Target, a fibronectin type III domain-containing protein from Riemerella: DCTLPTLLMAKNAGRGRVELSWNLSGKPSGLYQVQYRRRGSNTQWQTVQSYQPRYIITGLEDQTEYEYRVGNACGQLATAGNNDNPITDSHSAGNAYAYSGIQYFTTDSKDK
Starting binder, a nanobody numbered sequentially along the chain: QVKLQQSGGGLVQPGGSLRLSCAASESVSRVLFMGWYRQAPGNQRELVATISSDGRILYADSVKGRFTISRDNAKNTVYLQMNNLEPGDTAVYYCNLQSLDSSDDQLNYWGQGTQVTVSS

Structure prediction before any mutation:
């Protein structure tokens, strides 16, 4: 039932930034988790959320290889919110995420 | 304070068309994405379509070929043209605008929601 993200792409956006995008497949929830860390570090994942099939990671070190994956939220993950913030339930509702396989990118030099 | 104002929507018969609009109340700097979401009662929220600041467009499979997202570059306005509507398209539609603030933190703005009902 729960479709994992596919066709993950990473594009350098300069100044320690990488734009991630992935494909919409099946019936996406509109809620995703992006997890990333330095390749080979085996440290705890840095985890961020996105409401679109894209995310810009900032604050990255230059000329550094990272690994990442993207999770699509599964099950009942969000309820209709008020006009100002219709999604309020990413961390407490027993959400499960269907994660992609691990992918890699390397940041560019800021000066090229 | 930036607000997203939605318009359009309403009741339409199957096979009909509607056009949704969503306009920011003022210019928003460093816009990354604008998009449309929908949610029917008792269902999980579904991403419908997105358009990035550089014009890249993605659609959910359920609406591909029937819906068209567009934006007016001179206005901070995004549109959703919905053709050949089906009862399954009945939902509240929300627009979203995502940007970066001066500290590179992501900001999200949401519209108030617009009801679309497809029924004979």
């Amino acid at each position: 039932d729960c479709t994992l993200p596919t066709l993950l792409m990473a594009k350098n956006a300069g100044r320690g930034r990488v734009e991630l995008s992935w494909n919409l497949s099946g019936k996406p929830s509109g809620l995703y988790q992006v997890q990333y860390r330095r390749r080979g570090s085996n440290t705890q994942w840095q985890t961020v959320q996105s409401y679109q099939p894209r995310y810009i990671i900032t604050g990255l070190e230059d000329q550094t290889e990272y690994e990442y994956r993207v999770g699509n939220a599964c099950g009942q993950l969000a309820t209709a919110g008020n006009n100002d913030n219709p999604i309020t339930d990413s961390h407490s509702a027993g959400n499960a995420y269907a994660y992609s396989g691990i992918q890699y990118f390397t940041t560019d030099s800021k000066d090229k | 304070q930036v607000k997203l104002q939605q318009s359009g929507g309403g009741l339409v018969q199957p096979g009909g068309s509607l056009r949704l609009s969503c306009a920011a109340s003022e210019s928003v700097s460093r816009v990354l994405f604008m998009g449309w979401y929908r949610q029917a009662p008792g269902n999980q929220r579904e991403l419908v379509a997105t358009i990035s600041s550089d014009g890249r467009i993605l659609y959910a499979d359920s609406v591909k070929g029937r819906f068209t997202i567009s934006r007016d570059n001179a206005k901070n306005t995004v549109y959703l043209q919905m053709n050949n509507l089906e009862p399954g398209d009945t939902a509240v539609y929300y627009c979203n605008l995502q940007s970066l603030d001066s500290s590179d933190d992501q900001l999200n703005y949401w519209g108030q929601g617009t009801q679309v009902t497809v029924s004979s």

Every structure and every outcome below was computed, not measured: the comparisons rest on predicted interfaces, not on binding experiments.

### Variant 1: Tyr109→Val

Tyr109→Val, compared with the starting design, was predicted to reduce affinity for the target. The substitution sits late in CDR3 and swaps a large aromatic side chain for a small greasy one. Neither version docked in a way the model could commit to, so no contact can be held responsible. Valine does give up the ring and hydroxyl of tyrosine, but whether either mattered here is unknown. The starting design remained the working design.

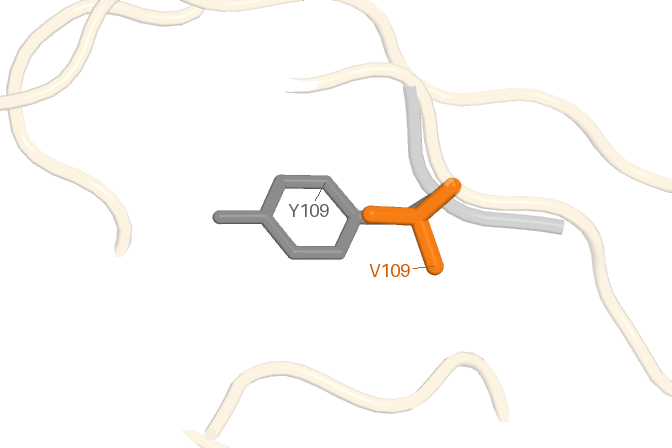
Close-up of Tyr109→Val with the old side chain gray and the new one orange, the old binder laid onto the new pose; target residues would be blue, but none is close enough to be drawn. The close-ups each come from a single predicted structure, whose polar contacts are dashed; a bond that most other predictions lack is treated as absent in the text.

### Variant 2: Tyr59→Phe

Engagement of the target by the Tyr59→Phe variant was predicted to wane. Tyr59 lies at the end of CDR2, and the substitution removes only its hydroxyl group, keeping the aromatic ring. As before, the model settled on no reliable docking arrangement with either side chain. Losing a polar group may have cost something, but the contacts can't show what. Tyr59 stayed in the working design.

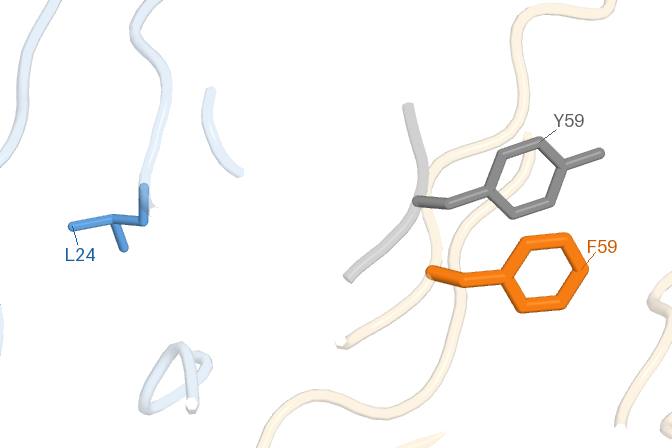
Close-up of Tyr59→Phe, with the target's Leu24 drawn.

### Variant 3: Asn108→Ile

The interface with the target after Asn108→Ile was predicted to be plausibly more stable. This CDR3 position changed from a polar amide to a branched, greasy side chain. Asn108 had no dependable contact to its name, whereas Ile108 settled against the target's Tyr51. A hydrophobic side chain beside an aromatic ring is a sensible pairing, and that probably contributed. The substitution was carried forward, so the working design now had Ile108.

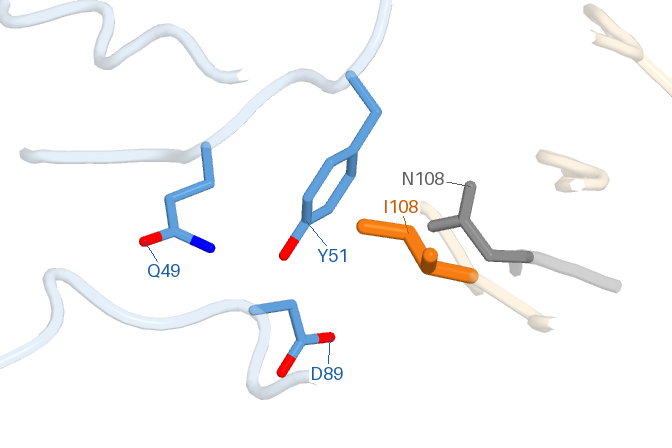
Close-up of Asn108→Ile, with the target's Gln49, Tyr51 and Asp89 drawn.

### Variant 4: Arg30→His + Phe33→Leu + Ile108→Phe

Arg30→His + Phe33→Leu + Ile108→Phe, compared with the working design, was predicted to reduce affinity for the target sharply. Two substitutions fall in CDR1 and one in CDR3. Beforehand, Arg30 sat near the target's Arg17, a like-charge pairing; Phe33 lay against the target's Gln52 and Arg54; and Ile108 covered its Tyr51. Afterwards the model offered no trustworthy docking. Leucine lacks phenylalanine's flat ring, which may have weakened the CDR1 contact, but the three changes can't be separated. All were dropped.

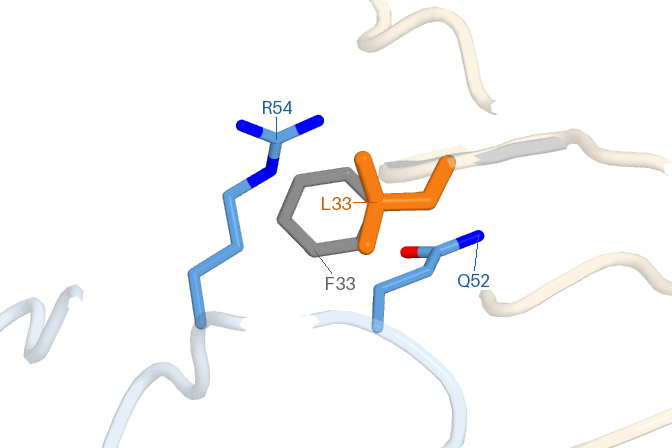
Close-up of Phe33→Leu, the variant laid onto the earlier design's pose, with the target's Gln52 and Arg54 drawn.

### Variant 5: Ser52→Thr + Leu97→Ala + Ile108→Gln

Engagement of the target by the Ser52→Thr + Leu97→Ala + Ile108→Gln variant was predicted to intensify. In CDR2, Ser52 had only grazed the target's Arg54; Thr52 lay firmly against it, plausibly thanks to its extra methyl group. In CDR3, Gln108 kept the contact with the target's Tyr51 that Ile108 had made, while residue 97 had no steady target contact before or after. Nearby, Phe33 reached the target's Ile56, and Leu58 reached its Leu24. The gain belongs to the set, not to any one member. All three substitutions entered the working design.

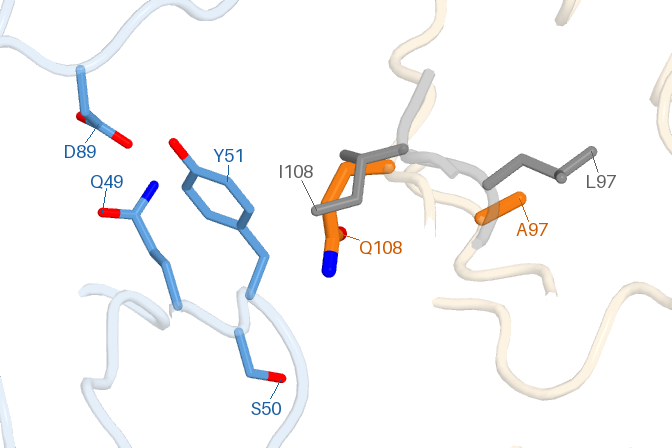
Close-up of Ile108→Gln and Leu97→Ala, with the target's Gln49, Ser50, Tyr51 and Asp89 drawn.

### Variant 6: Leu58→Pro

The interface with the target after Leu58→Pro was predicted to be plausibly less stable. In CDR2, Leu58 had nestled against the target's Leu24 and Pro53. Pro58 kept only a marginal touch on Leu24, probably because its compact ring offers less greasy surface. The surroundings shifted too: Arg56 lost its salt bridge with the target's Glu19, while Asp54 gained one with the target's Arg54. That exchange did not make up the difference. Leu58 was kept.

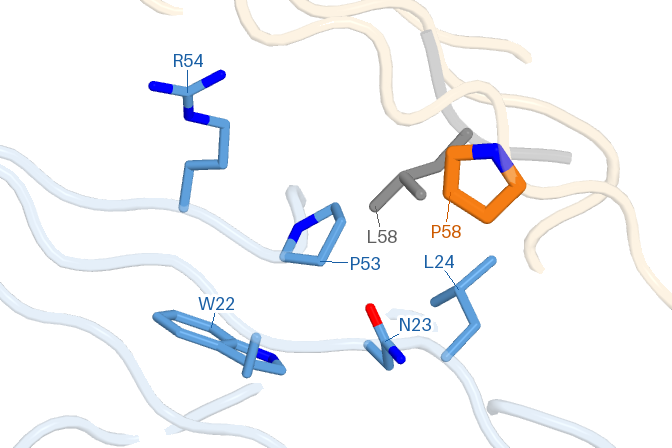
Close-up of Leu58→Pro, with the target's Trp22, Asn23, Leu24, Pro53 and Arg54 drawn.

### Variant 7: Thr50→Pro + Leu58→Phe + Leu100→Arg

Thr50→Pro + Leu58→Phe + Leu100→Arg, compared with the working design, was predicted to reduce affinity for the target by a wide margin. In CDR2, Thr50 had rested on the target's Pro53 and hydrogen-bonded to its Arg54, while Leu58 covered Leu24 and Pro53. In CDR3, Leu100 only brushed the target's Thr58. No dependable docking survived. Proline has no hydroxyl, so it can't replace threonine's side-chain hydrogen bond, though the other two substitutions may be equally to blame. The working design was unchanged.

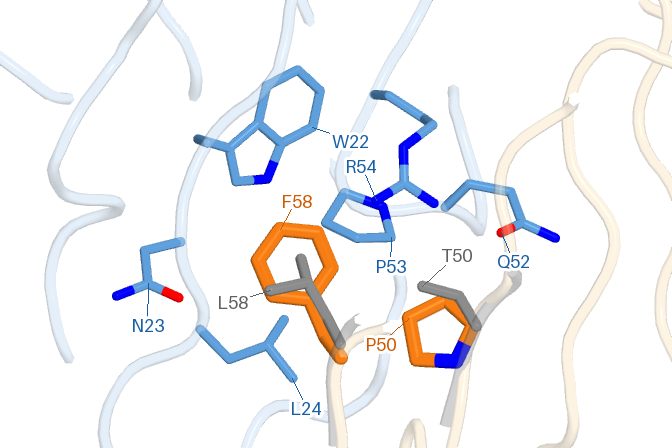
Close-up of Leu58→Phe and Thr50→Pro, the variant laid onto the earlier design's pose, with the target's Trp22, Asn23, Leu24, Gln52, Pro53 and Arg54 drawn.

### Variant 8: Met34→Arg + Ala97→Leu + Asp104→Gly

Engagement of the target by the Met34→Arg + Ala97→Leu + Asp104→Gly variant was predicted to wane severely. Asp104, in CDR3, had been doing the most work of the three: a salt bridge with the target's Arg17, plus packing and a backbone hydrogen bond at its Thr58. Met34 in CDR1 barely met the target's Gln52, and Ala97 had no steady contact. The variant had no convincing docked arrangement. Glycine can't supply the lost negative charge, a likely part of the problem, but the trial doesn't isolate it. None of the three was kept.

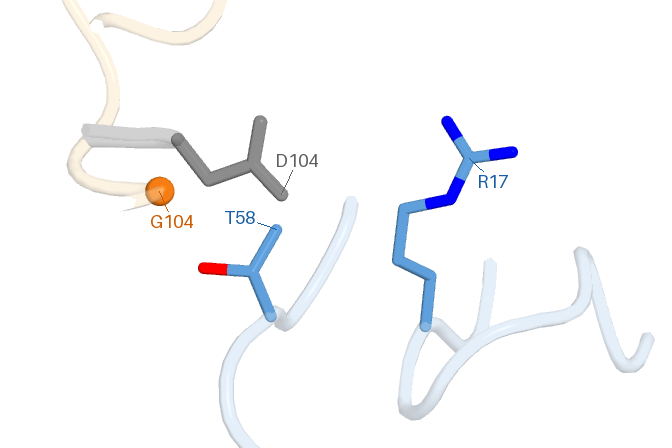
Close-up of Asp104→Gly, with the target's Arg17 and Thr58 drawn.

### Variant 9: Thr52→Arg + Asn96→Tyr + Leu100→Tyr

The interface with the target after Thr52→Arg + Asn96→Tyr + Leu100→Tyr was predicted to be plausibly far less stable. Thr52 had packed on the target's Arg54, Asn96 in CDR3 had hydrogen-bonded to its Gln52, and Leu100 had lightly touched its Thr58. With all three replaced, no docking could be trusted. Arg52 would bring a second positive charge towards the target's Arg54, which may explain some of the loss. The two tyrosines remain possible culprits. The working design stood.

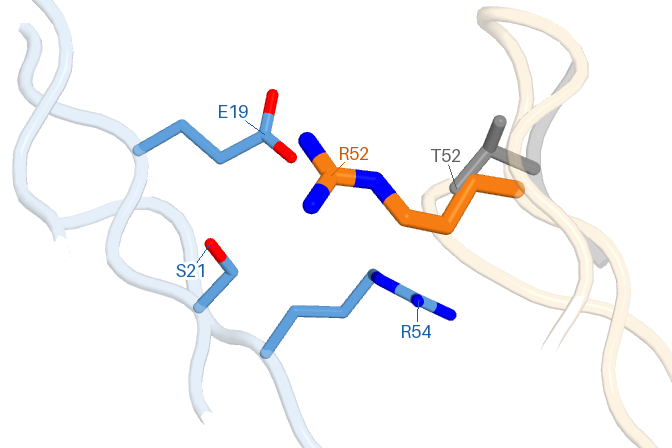
Close-up of Thr52→Arg, the variant laid onto the earlier design's pose, with the target's Glu19, Ser21 and Arg54 drawn.

### Variant 10: Gln108→Asn

Gln108→Asn, compared with the working design, was predicted to preserve affinity for the target. The side chain keeps its amide but becomes one carbon shorter, which fits its looser touch on the target's Tyr51. Elsewhere, Leu47 gained contact with the target's Pro53 while Tyr94 lost contact with its Ile87. These small shifts may roughly cancel. With no predicted advantage, the substitution was not adopted, and Gln108 stayed.

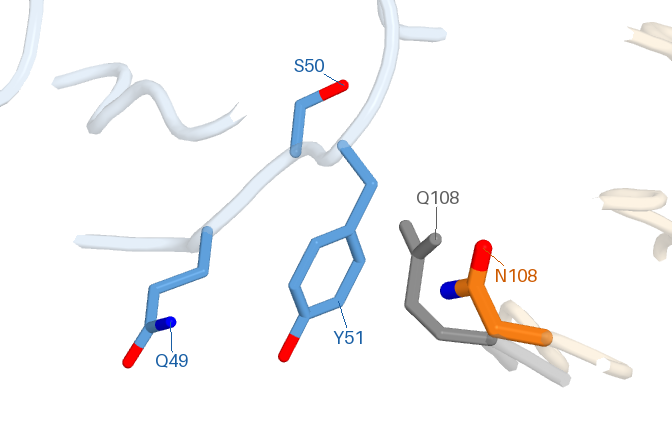
Close-up of Gln108→Asn, with the target's Gln49, Ser50 and Tyr51 drawn.

### Variant 11: Phe33→Leu + Arg56→Lys + Gln106→Gly

Engagement of the target by the Phe33→Leu + Arg56→Lys + Gln106→Gly variant was predicted to wane drastically. Phe33 had touched the target's Glu19, Gln52, Arg54 and Ile56. Arg56 in CDR2 had a salt bridge with Glu19, despite the like charge of Arg54 nearby. Gln106 in CDR3 had packed on the target's Tyr55 and Ile56, with its side chain hydrogen-bonded to the Ile56 backbone. The model no longer found a credible docking. Glycine has no side chain to fill that last role, but the loss can't be pinned on it alone. All three substitutions were rejected.

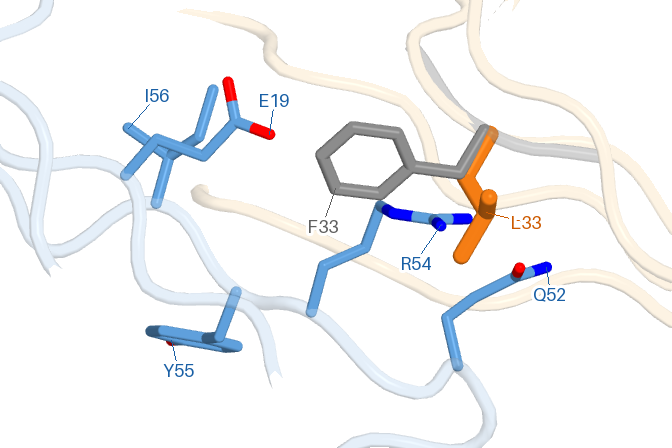
Close-up of Phe33→Leu, the variant laid onto the earlier design's pose, with the target's Glu19, Gln52, Arg54, Tyr55 and Ile56 drawn.

### Variant 12: Phe33→Leu + Asp104→Thr

The interface with the target after Phe33→Leu + Asp104→Thr was predicted to be plausibly much less stable. The pair strikes two separate patches: the broad aromatic contact from CDR1, and the Asp104 salt bridge with the target's Arg17. Docking again became unreliable. Threonine is uncharged, so that salt bridge can't form, a reasonable partial explanation. How much Phe33→Leu added is unclear. Phe33 and Asp104 both stayed.

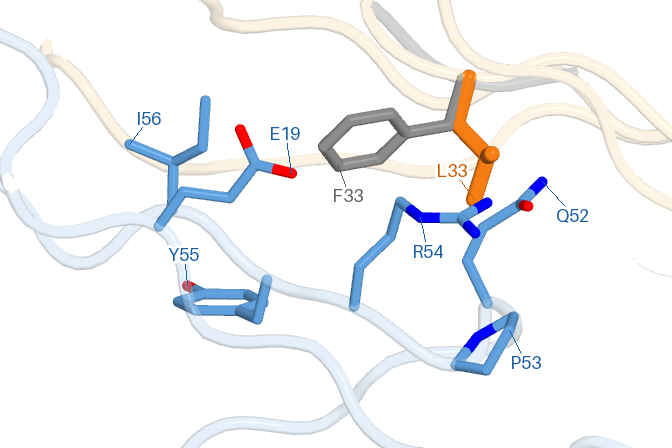
Close-up of Phe33→Leu, the variant laid onto the earlier design's pose, with the target's Glu19, Gln52, Pro53, Arg54, Tyr55 and Ile56 drawn.

### Variant 13: Met34→Tyr + Tyr59→Thr + Gln106→Ser

Met34→Tyr + Tyr59→Thr + Gln106→Ser, compared with the working design, was predicted to reduce affinity for the target. This time the docking held, so the contacts can be compared. Residues 34 and 59 kept their faint touches on the target's Gln52 and Leu24. Ser106, however, only skimmed the target's Tyr55 and Ile56 and lost the hydrogen bond to the Ile56 backbone, probably because serine is much shorter than glutamine. Phe33 gained contact with Tyr55 and a backbone hydrogen bond to Gln52, without rescuing the prediction. The working design did not change.

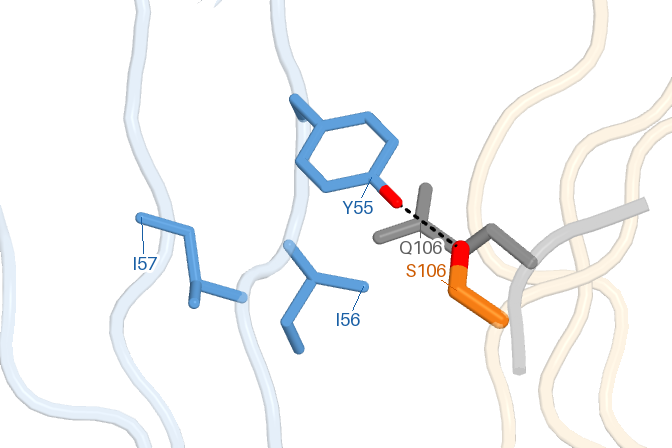
Close-up of Gln106→Ser, with the target's Tyr55, Ile56 and Ile57 drawn.

### Variant 14: Arg30→Asp + Leu58→Tyr + Gln108→Asn

Engagement of the target by the Arg30→Asp + Leu58→Tyr + Gln108→Asn variant was predicted to wane. Asp30 removed the like charge near the target's Arg17 but formed no steady contact of its own. Tyr58 still packed on the target's Pro53 but lost Leu24, and Asn108 held on to Tyr51. Since Gln108→Asn had made little difference alone, suspicion falls on the other two. Tyrosine's polar hydroxyl may suit the greasy Leu24 patch less well than leucine. The trio was set aside.

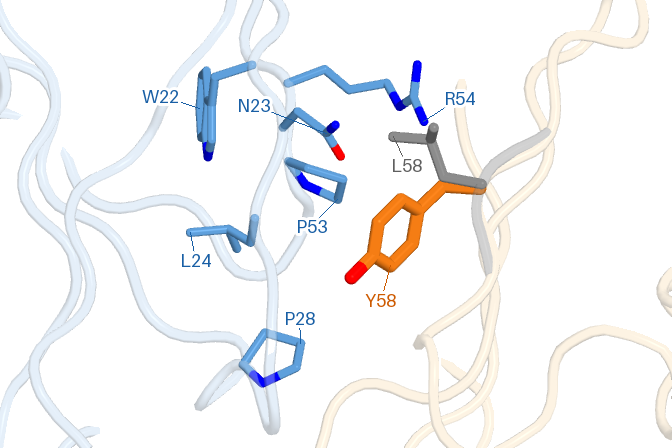
Close-up of Leu58→Tyr, with the target's Trp22, Asn23, Leu24, Pro28, Pro53 and Arg54 drawn.

### Variant 15: Tyr59→Pro + Gln106→Glu

The interface with the target after Tyr59→Pro + Gln106→Glu was predicted to be plausibly far less stable. Tyr59 had contributed only a slight touch on the target's Leu24, whereas Gln106 had both packing and a hydrogen bond at Tyr55 and Ile56. No firm docking remained. Glutamate is close to glutamine in size but negatively charged, and a charge is probably unwelcome against those largely nonpolar side chains. Tyr59→Pro could also have done harm. Neither was retained.

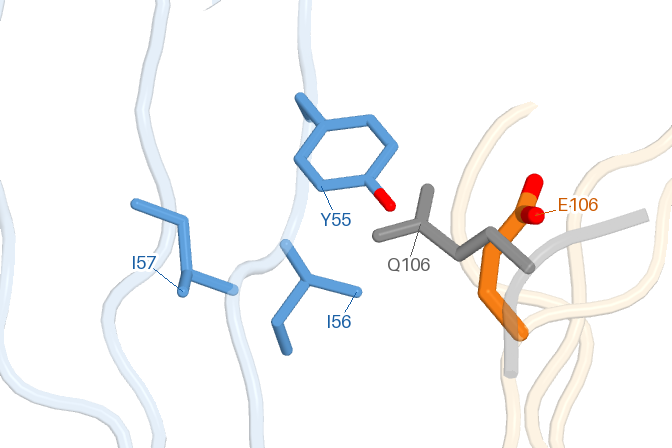
Close-up of Gln106→Glu, with the target's Tyr55, Ile56 and Ile57 drawn.

### Variant 16: Thr50→Lys + Leu100→Val + Gln106→Met

Thr50→Lys + Leu100→Val + Gln106→Met, compared with the working design, was predicted to reduce affinity for the target heavily. Thr50's packing on the target's Pro53, its hydrogen bond to Arg54 and the contacts of Gln106 all went, as the model lost its grip on the docking. Lys50 would place a positive charge close to the target's Arg54, a plausible source of repulsion. The trial can't say whether Met106 or Val100 would be tolerated alone. The working design carried on as it was.

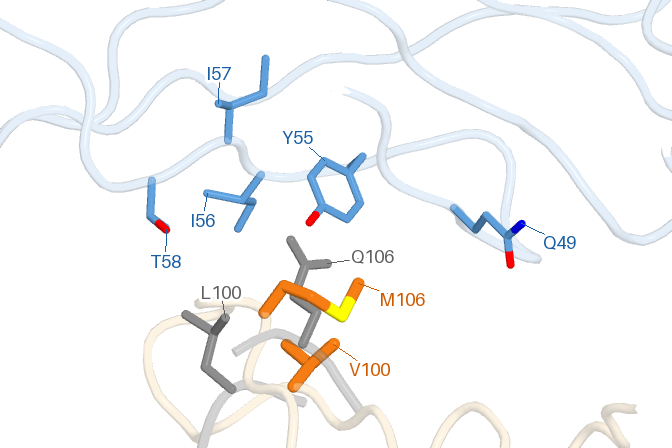
Close-up of Gln106→Met and Leu100→Val, with the target's Gln49, Tyr55, Ile56, Ile57 and Thr58 drawn.

### Variant 17: Phe33→Asn + Gln106→Asp

Engagement of the target by the Phe33→Asn + Gln106→Asp variant was predicted to wane markedly. Both residues had met the target's Ile56, Phe33 from CDR1 and Gln106 from CDR3. The replacements are smaller and polar, and one is charged, so they probably cover that greasy surface poorly. No believable docked arrangement was left, and the two effects can't be told apart. Phe33 and Gln106 were retained.

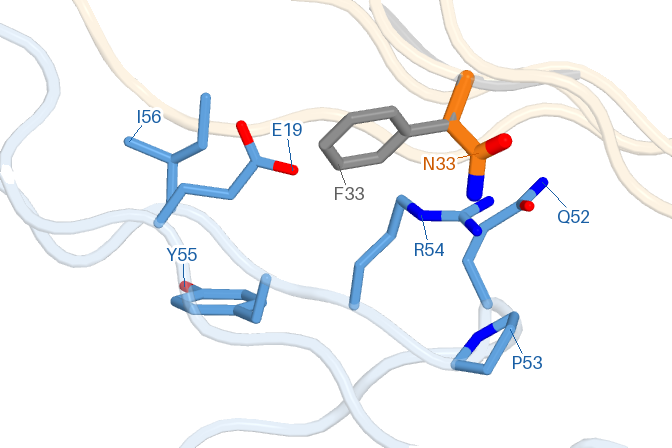
Close-up of Phe33→Asn, the variant laid onto the earlier design's pose, with the target's Glu19, Gln52, Pro53, Arg54, Tyr55 and Ile56 drawn.

### Variant 18: Met34→Arg + Thr52→Ser + Gln108→Asn

The interface with the target after Met34→Arg + Thr52→Ser + Gln108→Asn was predicted to be plausibly far less stable. Gln108→Asn alone had been nearly neutral, and an earlier working design with Ser52 had still docked. That leaves Met34→Arg as the likeliest offender, since it puts a long, charged side chain where a greasy one had been, though a combined effect isn't excluded. The contacts themselves give no answer, because the docking was lost. All three were discarded.

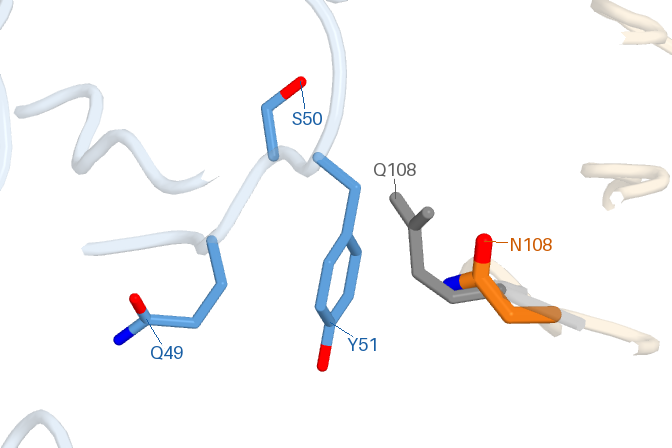
Close-up of Gln108→Asn, with the target's Gln49, Ser50 and Tyr51 drawn.

### Variant 19: Gln106→Val + Tyr109→Val

Gln106→Val + Tyr109→Val, compared with the working design, was predicted to enhance affinity for the target strongly. Val106 gave up the hydrogen bond to the Ile56 backbone but still packed on the target's Tyr55 and Ile56, where a compact greasy side chain is a natural fit. Residue 109 had no steady target contact either way. Phe33 and Leu47 shifted much as they had in variant 13, which fared worse, so those shifts alone can't explain the gain. Credit stays with the pair, and both substitutions were adopted.

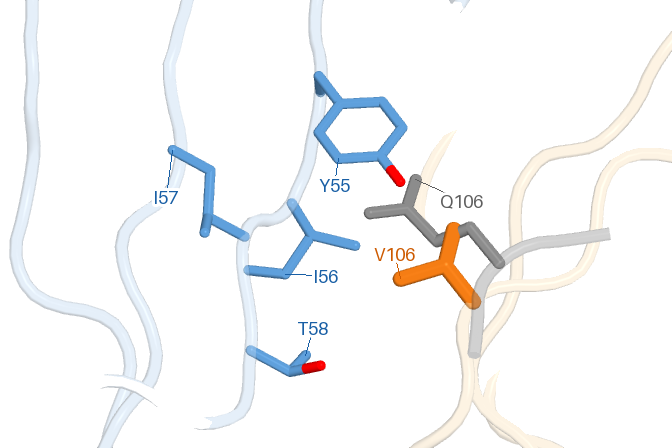
Close-up of Gln106→Val, with the target's Tyr55, Ile56, Ile57 and Thr58 drawn.

### Where it ended up

That last variant was the best overall, predicted to be far better than the start. It carries Thr52, Ala97, Val106, Gln108 and Val109: QVKLQQSGGGLVQPGGSLRLSCAASESVSRVLFMGWYRQAPGNQRELVATITSDGRILYADSVKGRFTISRDNAKNTVYLQMNNLEPGDTAVYYCNAQSLDSSDDVLQVWGQGTQVTVSS

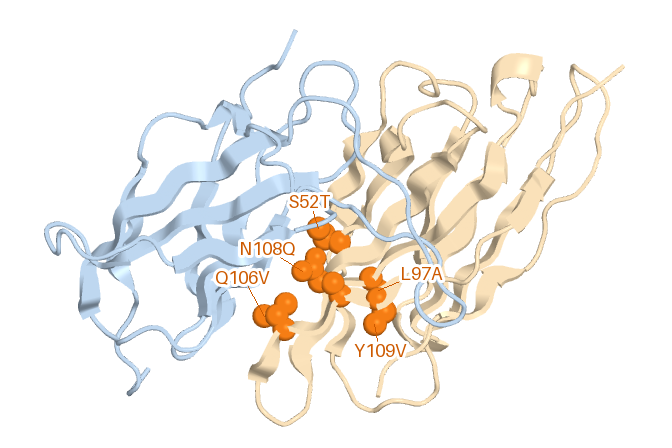
The whole final complex, with the target pale blue, the binder pale orange, and the side chains that differ from the start shown as orange spheres.

### What this target wants from a binder

The predictions favor a greasy centre ringed by matched charges. At 106, facing the target's Tyr55 and Ile56, valine did best, though only alongside Val109. Glycine, serine, aspartate and glutamate all came with losses; so did methionine, in company that may have been at fault. Position 109 stays open, since valine there looked worse in the starting design. Position 58 favors leucine against the target's Leu24 and Pro53: proline alone was worse, and the variants with phenylalanine or tyrosine also fell. Phe33 is best kept, as every variant replacing it dropped sharply, always with other changes.

For charge, keep Asp104 opposite the target's Arg17, Asp54 opposite Lys11, Arg56 opposite Glu19 and Arg45 opposite Asp89. Only Asp104 and Arg56 were ever replaced, and never alone. Avoid adding positive charge near the target's Arg54: small threonines at 50 and 52 fit there, while the variants with lysine at 50 or arginine at 52 failed. Arginine at 34 also looks risky.

Position 108 is more forgiving. Isoleucine improved on asparagine early on, yet glutamine and asparagine later came out about level beside the target's Tyr51.